How can a small helical protein hold on to a surface where positive charges lie right beside greasy side chains? Covering the greasy parts also takes water away from the charges, and that cost has to be repaid. This was the problem posed by small ribosomal subunit protein bS16 from Alphaproteobacteria.

The target had this sequence: MSLKIRLTRGGAKKRPFYAIVVTDARSPRDGRFIEKIGTYNPMLAKDHPERVVLNTERAKHWLSVGAQPTDRVELFLGRAEVIPAPSQRQNPKKAAPKAKAQERIKAEEAAAAKRAEAEAAGSAE

The starting binder, a minibinder of 66 residues, had this one: GEEEYFSEEEEEEMEFEAIDILDEVYPEIVRLLKRLGVKNIYEGLYKIWYMFYMMVRREWIRRRRQ

Modelled complex:
Amino acid sequence: MSLKIRLTRGGAKKRPFYAIVVTDARSPRDGRFIEKIGTYNPMLAKDHPERVVLNTERAKHWLSVGAQPTDRVELFLGRAEVIPAPSQRQNPKKAAPKAKAQERIKAEEAAAAKRAEAEAAGSAE
Amino acid sequence: GEEEYFSEEEEEEMEFEAIDILDEVYPEIVRLLKRLGVKNIYEGLYKIWYMFYMMVRREWIRRRRQ
């Protein structure tokens, strides 16, 4: 089974309105879907909180089982921070330990330098 | 003519392209609709989107014939 997360037309004919749905990749646009996980109303302003409504928990589940979002759904998932921005993928295990260790060393060096500077100058901070 | 046939994916792409055009001019269109006294702004926005959609569709037909 090849799963997609895509938009399907679901509103009144007078205006575009879409459901965000999980479906089989071979289903027609208006065909059956497995689960509706959100809505997209492009007639609302880009900054309107209800323009894109997304159930992030359900989205994470379907992504974890291999569902592939379409390009526009991928943008919505990135804005909702369900997935990272395409150019920002990193190995969190490797990056986190190394970066934290270096930050601690630099912070300890900065603190030590600041205290030595204060004692030598006799200044209050 | 409108006898041209497009796939579901192509129709959806034309719809999204029209949405993107509307987004570029969204504040200006809303301001204009309000100045004209349009009571249902969202109905006005739909009609503008549909105009953009028809323009996009016509351009797709023209490109296909080339």
């Amino acid at each position: 089974m090849s799963l997609k997360i895509r938009l399907t037309r679901g509103g009144a004919k007078k205006r575009p309105f879409y459901a965000i749905v999980v479906t089989d990749a071979r289903s027609p646009r208006d065909g059956r879907f497995i689960e509706k996980i959100g809505t997209y109303n492009p007639m609302l302003a880009k900054d309107h909180p209800e323009r894109v409504v997304l159930n992030t928990e359900r989205a994470k589940h379907w992504l974890s089982v291999g569902a592939q979002p379409t390009d526009r759904v991928e943008l919505f998932l990135g804005r909702a921070e369900v997935i990272p921005a395409p150019s920002q993928r990193q190995n969190p295990k490797k990056a986190a330990p190394k970066a934290k260790a270096q930050e601690r060393i630099k912070a300890e060096e900065a603190a030590a330098a600041k205290r030595a500077e204060a004692e030598a100058a006799g200044s209050a901070e | 003519g409108e006898e041209e046939y497009f796939s579901e994916e192509e129709e959806e792409e034309m719809e999204f392209e029209a949405i993107d055009i509307l987004d570029e001019v969204y504040p200006e269109i809303v301001r204009l609709l309000k100045r004209l006294g349009v009571k249902n702004i969202y109905e006005g926005l739909y009609k503008i989107w549909y105009m953009f959609y028809m323009m996009v569709r016509r351009e797709w037909i023209r490109r296909r014939r080339q």

Its first helix lay across the target's strands and loops, while its second helix met the loops. Each trial made a single replacement in the best design so far. All the structures and binding effects here were computed, and only experiments could confirm them.

We begin with Glu12Met, in the binder's first helix, where the glutamate only grazed the target's Leu7 and Arg29. Computed binding went up, and the replacement was kept. The binder shifted, and the methionine settled against target residues Leu7, Thr8 and Tyr18. A flexible, nonpolar side chain probably suited this largely hydrophobic patch better than a carboxylate did.

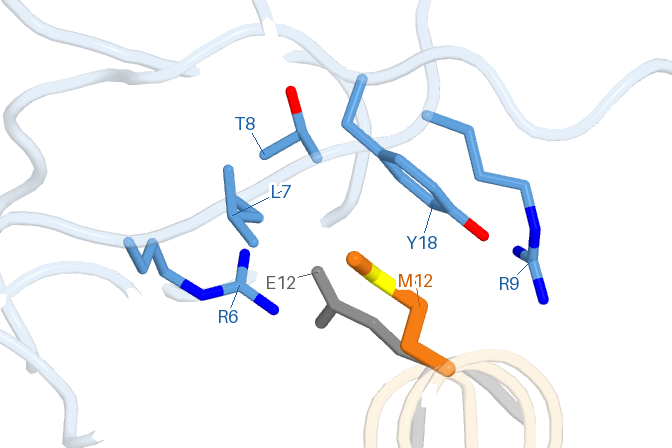
Glu12Met is shown with target residues Leu7, Thr8 and Tyr18, with the old side chain gray, the new one orange and the target's residues blue. Each close-up shows one of several predicted models, with close polar atoms joined by dashes; the text follows the consensus of the predictions, so the two can differ.

Ile48Leu changed a second-helix residue that had no lasting contact with the target. Predicted binding was reduced, so isoleucine stayed. Leucine found no partner either, although the binder moved and its Leu22 met the target's Met43. The contacts did not explain the loss.

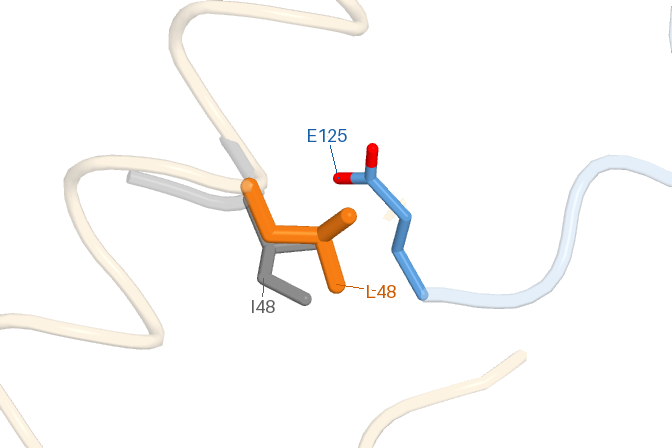
Ile48Leu is shown with the target's Glu125.

Back in the first helix, Ile29Ala shortened another isoleucine without a regular partner on the target. Predicted binding improved, and the alanine was carried forward. It only brushed the target's Ile105, but binder residues Glu24 and Val25 now reached target Gln102, and binder Glu28 reached target Lys106. Removing bulk may have let that target helix lie closer.

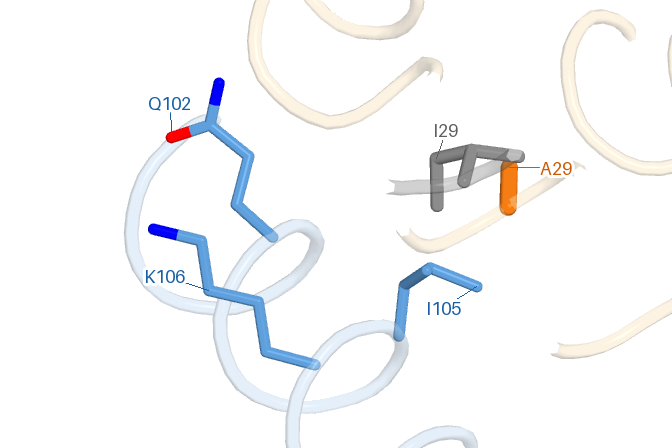
Ile29Ala appears with target residues Gln102, Ile105 and Lys106.

Asp20Tyr put an aromatic ring where the binder had a salt bridge to the target's Arg72. Computed binding went down. The tyrosine leaned on target Lys98, and the binder's Glu13 took up Arg72, but the new arrangement apparently did not make up for the original charge pair.

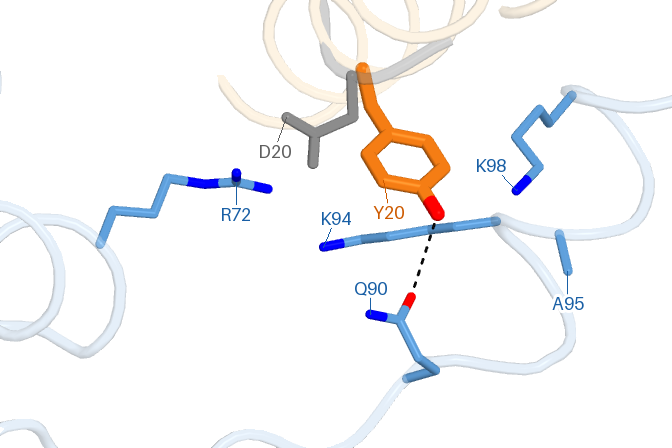
Asp20Tyr appears with target residues Arg72 and Lys98.

Next came Glu15Arg. The binder's glutamate formed a salt bridge with Arg9 and a hydrogen bond with Tyr18, both on target strands. Predicted binding was greatly reduced. The new arginine lay against Arg9, where like charges presumably repelled, and the shifted binder lost contacts along the target helix bearing Gln102.

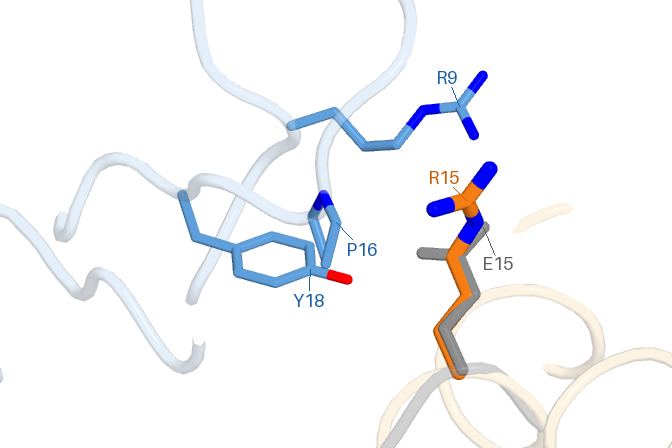
Glu15Arg is drawn with the target's Arg9, Pro16 and Tyr18.

Ile21Asn replaced a first-helix residue that rested on the target's Lys98 and Gln102 and made a backbone hydrogen bond to the latter. Computed binding fell sharply. No reliable arrangement of the complex emerged, so a loss of nonpolar contact was only one possible explanation.

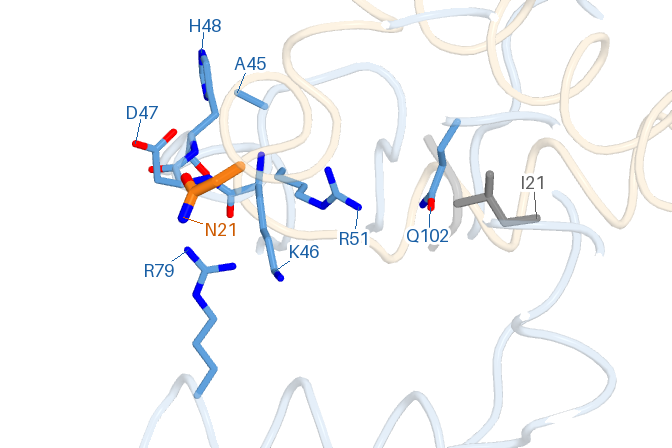
Ile21Asn is overlaid on the earlier pose, with target residues including Arg51 and Gln102.

In the second helix, Tyr42Leu removed a ring that lay against the target's loop residues Met43 and Leu44. The drop in predicted binding was large, and the binder could not be placed with confidence. Leucine is hydrophobic too, which suggested that the tyrosine's size or flat shape mattered.

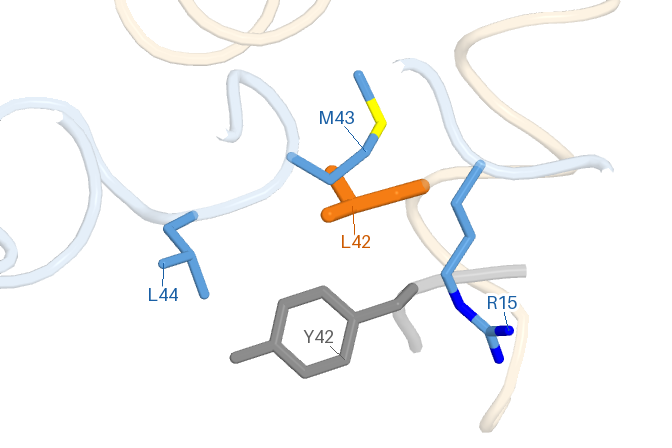
Tyr42Leu is overlaid on the earlier pose, with the target's Arg15, Met43 and Leu44.

Glu15Tyr offered a neutral ring in place of the carboxylate that held the target's Arg9 and Tyr18. Computed binding went down steeply. In a shifted complex, the tyrosine hardly reached Tyr18 and the salt bridge was gone. A hydroxyl group seemed a poor substitute for the charge.

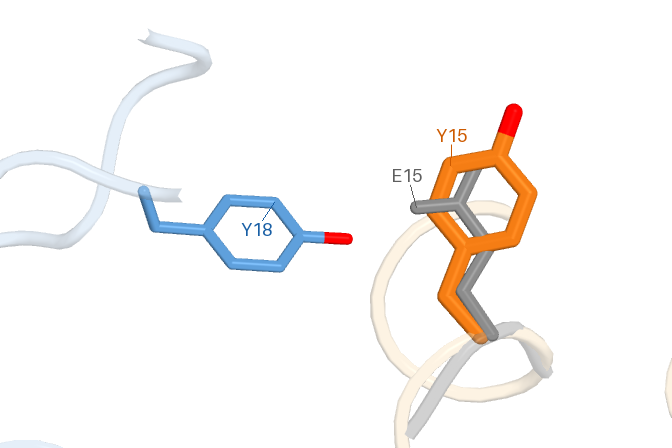
Glu15Tyr is shown with the target's Tyr18.

Glu24Arg reversed the charge of a first-helix residue that touched and hydrogen-bonded to the target's Gln102. Predicted binding was essentially unchanged, and glutamate stayed. The arginine found no stable partner, and the binder moved, giving up contacts with target Lys98, Gln102 and Lys106. Those contacts were apparently dispensable in this variant.

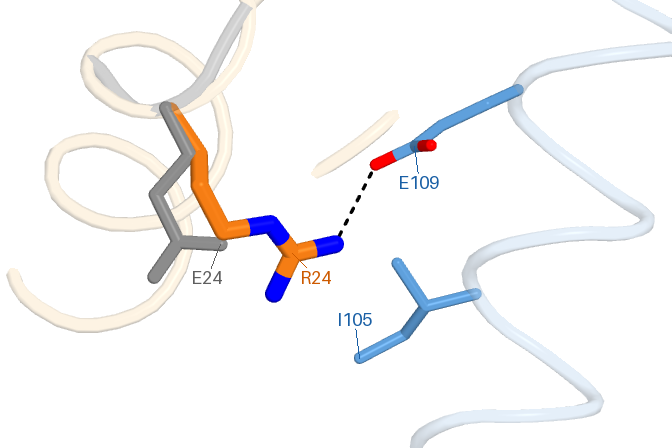
Glu24Arg appears with target residues Ile105 and Glu109.

Ile21Thr returned to the isoleucine lying on the target's Lys98 and Gln102. Computed binding held about level, and the replacement was not adopted. Threonine preserved both contacts and the backbone hydrogen bond, while binder Glu17 gained a salt bridge to Lys98. Unlike asparagine, threonine shares isoleucine's branching near the backbone and carries a methyl group, which may explain the difference.

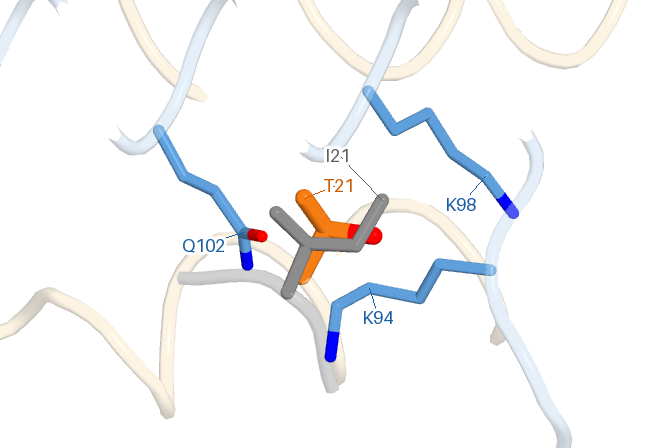
Ile21Thr is drawn with the target's Lys94, Lys98 and Gln102.

With Glu15Leu, the binder's partner for target Arg9 and Tyr18 became a hydrocarbon of similar size. Predicted binding was much reduced, and no dependable model of the complex resulted. The likely cause was that leucine could supply neither the salt bridge nor the hydrogen bond.

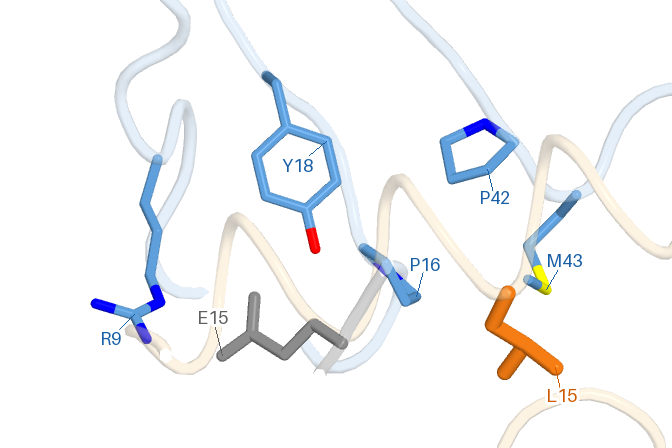
Glu15Leu is overlaid on the earlier pose, with target residues including Arg9 and Tyr18.

Glu43Asp shortened an acid in the second helix. This glutamate had paired with the target's Arg15 at the start, but had no persistent contact in the best design so far. Computed binding scarcely moved, so glutamate remained. Aspartate did bridge to Arg15, but competition from water may have left that pair worth little.

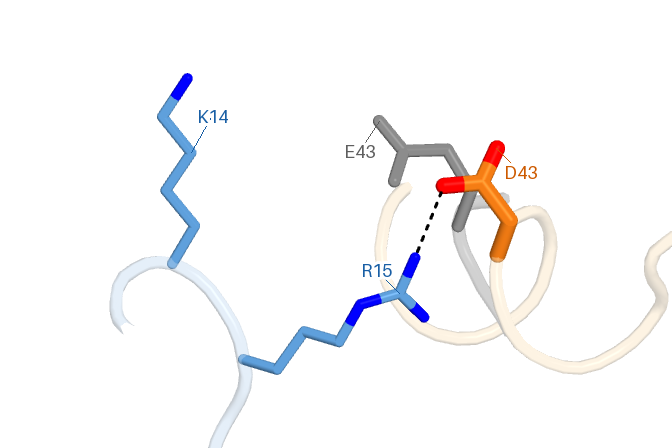
Glu43Asp appears with the target's Lys14 and Arg15.

Glu15Lys placed a flexible amine where glutamate engaged the target's Arg9 and Tyr18. Computed binding dropped a long way. The binder shifted and the lysine merely skimmed Tyr18. A new salt bridge from binder Glu8 to target Arg6 apparently could not replace the lost pairing.

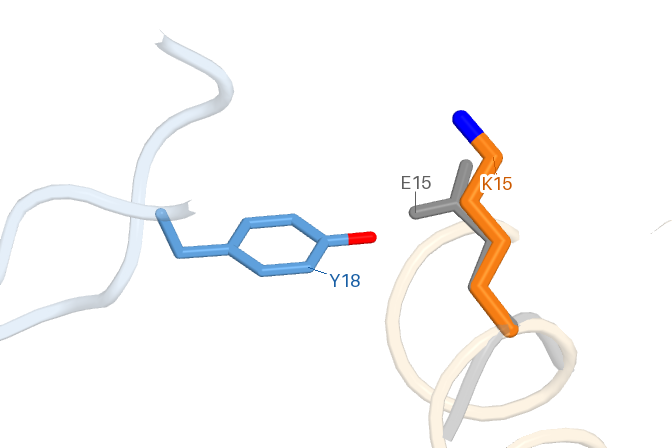
Glu15Lys is drawn with the target's Tyr18.

Leu32Arg brought a positive charge to a first-helix position that rested against the target's Glu108 and Glu109. Predicted binding stayed about the same, and leucine was retained. The arginine paired instead with target Glu117, as the binder moved and lost its hold on target Lys98 and Gln102. Gains and losses may have cancelled.

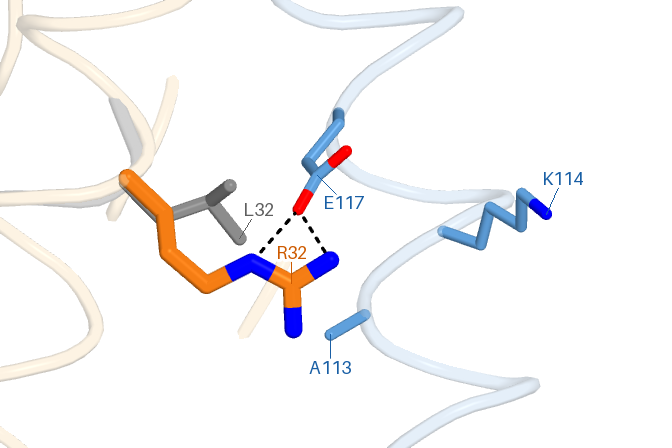
Leu32Arg is shown with target residues Ala113, Lys114 and Glu117.

Asn40Trp added a large ring in the binder's loop, where asparagine made no sustained contact with the target. There was no real change in computed binding, and the variant was set aside. Some contacts appeared elsewhere, but the tryptophan itself engaged nothing on the target, which probably explained its small effect.

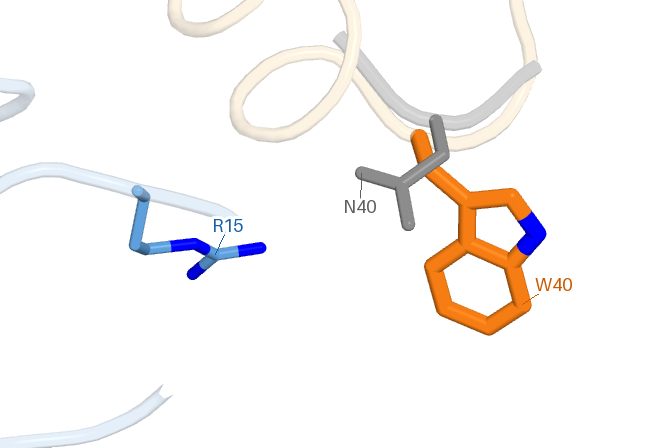
Asn40Trp appears with the target's Arg15.

Asp23Asn neutralized a first-helix residue that formed a salt bridge with Arg51, in a target loop. Predicted binding was reduced. Asparagine still hydrogen-bonded to Arg51, though binder contacts with target Lys98 and Gln102 disappeared. Since the two side chains have almost the same shape, the charge was probably what counted.

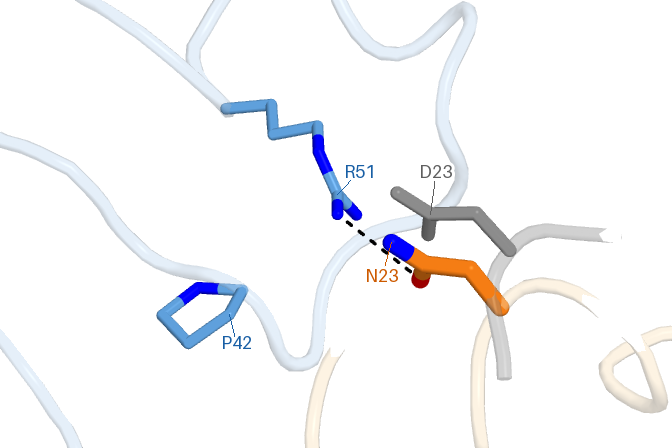
Asp23Asn is drawn with the target's Pro42 and Arg51.

Arg35Phe, late in the first helix, exchanged an arginine that bridged to the target's Glu109 and lay over its Ala112 and Ala113. Computed binding rose, and the replacement was kept. The ring covered all those residues and target Ala116 as well, while binder Tyr50 gained contact with target Lys14. The alanines offered a shallow nonpolar face that plausibly suited a ring better than a charged group.

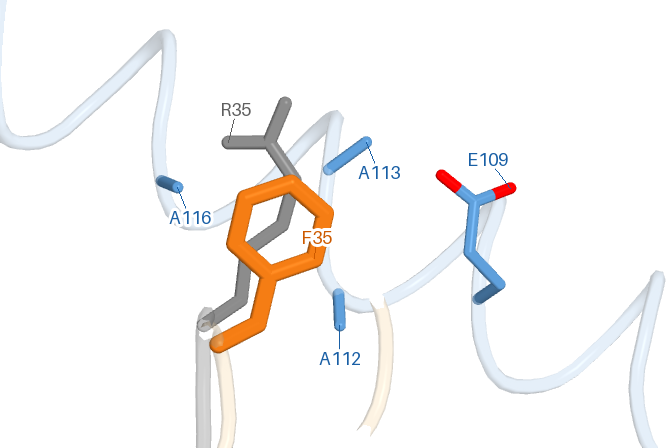
Arg35Phe is shown with target residues Glu109, Ala112, Ala113 and Ala116.

The best design overall thus combined Glu12Met, Ile29Ala and Arg35Phe, and its predicted binding was greatly improved over the start. Its sequence was: GEEEYFSEEEEMEMEFEAIDILDEVYPEAVRLLKFLGVKNIYEGLYKIWYMFYMMVRREWIRRRRQ

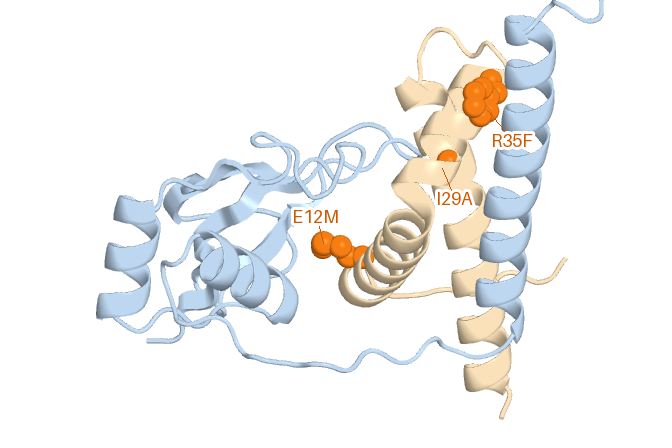
The whole final complex is shown with the target pale blue, the binder pale orange and the side chains from Glu12Met, Ile29Ala and Arg35Phe as orange spheres.

So what did this target want from a binder? The predictions favored acids facing its arginines: binder Glu15 at target Arg9 above all, then Asp20 at Arg72 and Asp23 at Arg51. Around those pairs they favored well-fitted nonpolar surfaces, with binder Met12 on target Leu7 and Tyr18, binder Tyr42 on target Met43 and Leu44, and binder Phe35 on the target's helical alanines. They also favored a small residue at binder position 29, isoleucine or threonine at 21, and isoleucine over leucine at 48.

The choices to avoid, by the same predictions, were a neutral or positive residue at binder position 15, the loss of the acid at 20 or 23, asparagine at 21 and leucine at 42. Adding a salt bridge elsewhere was not enough to improve computed binding, which rose when the key charge pairs were preserved and the nonpolar side chains around them fitted better.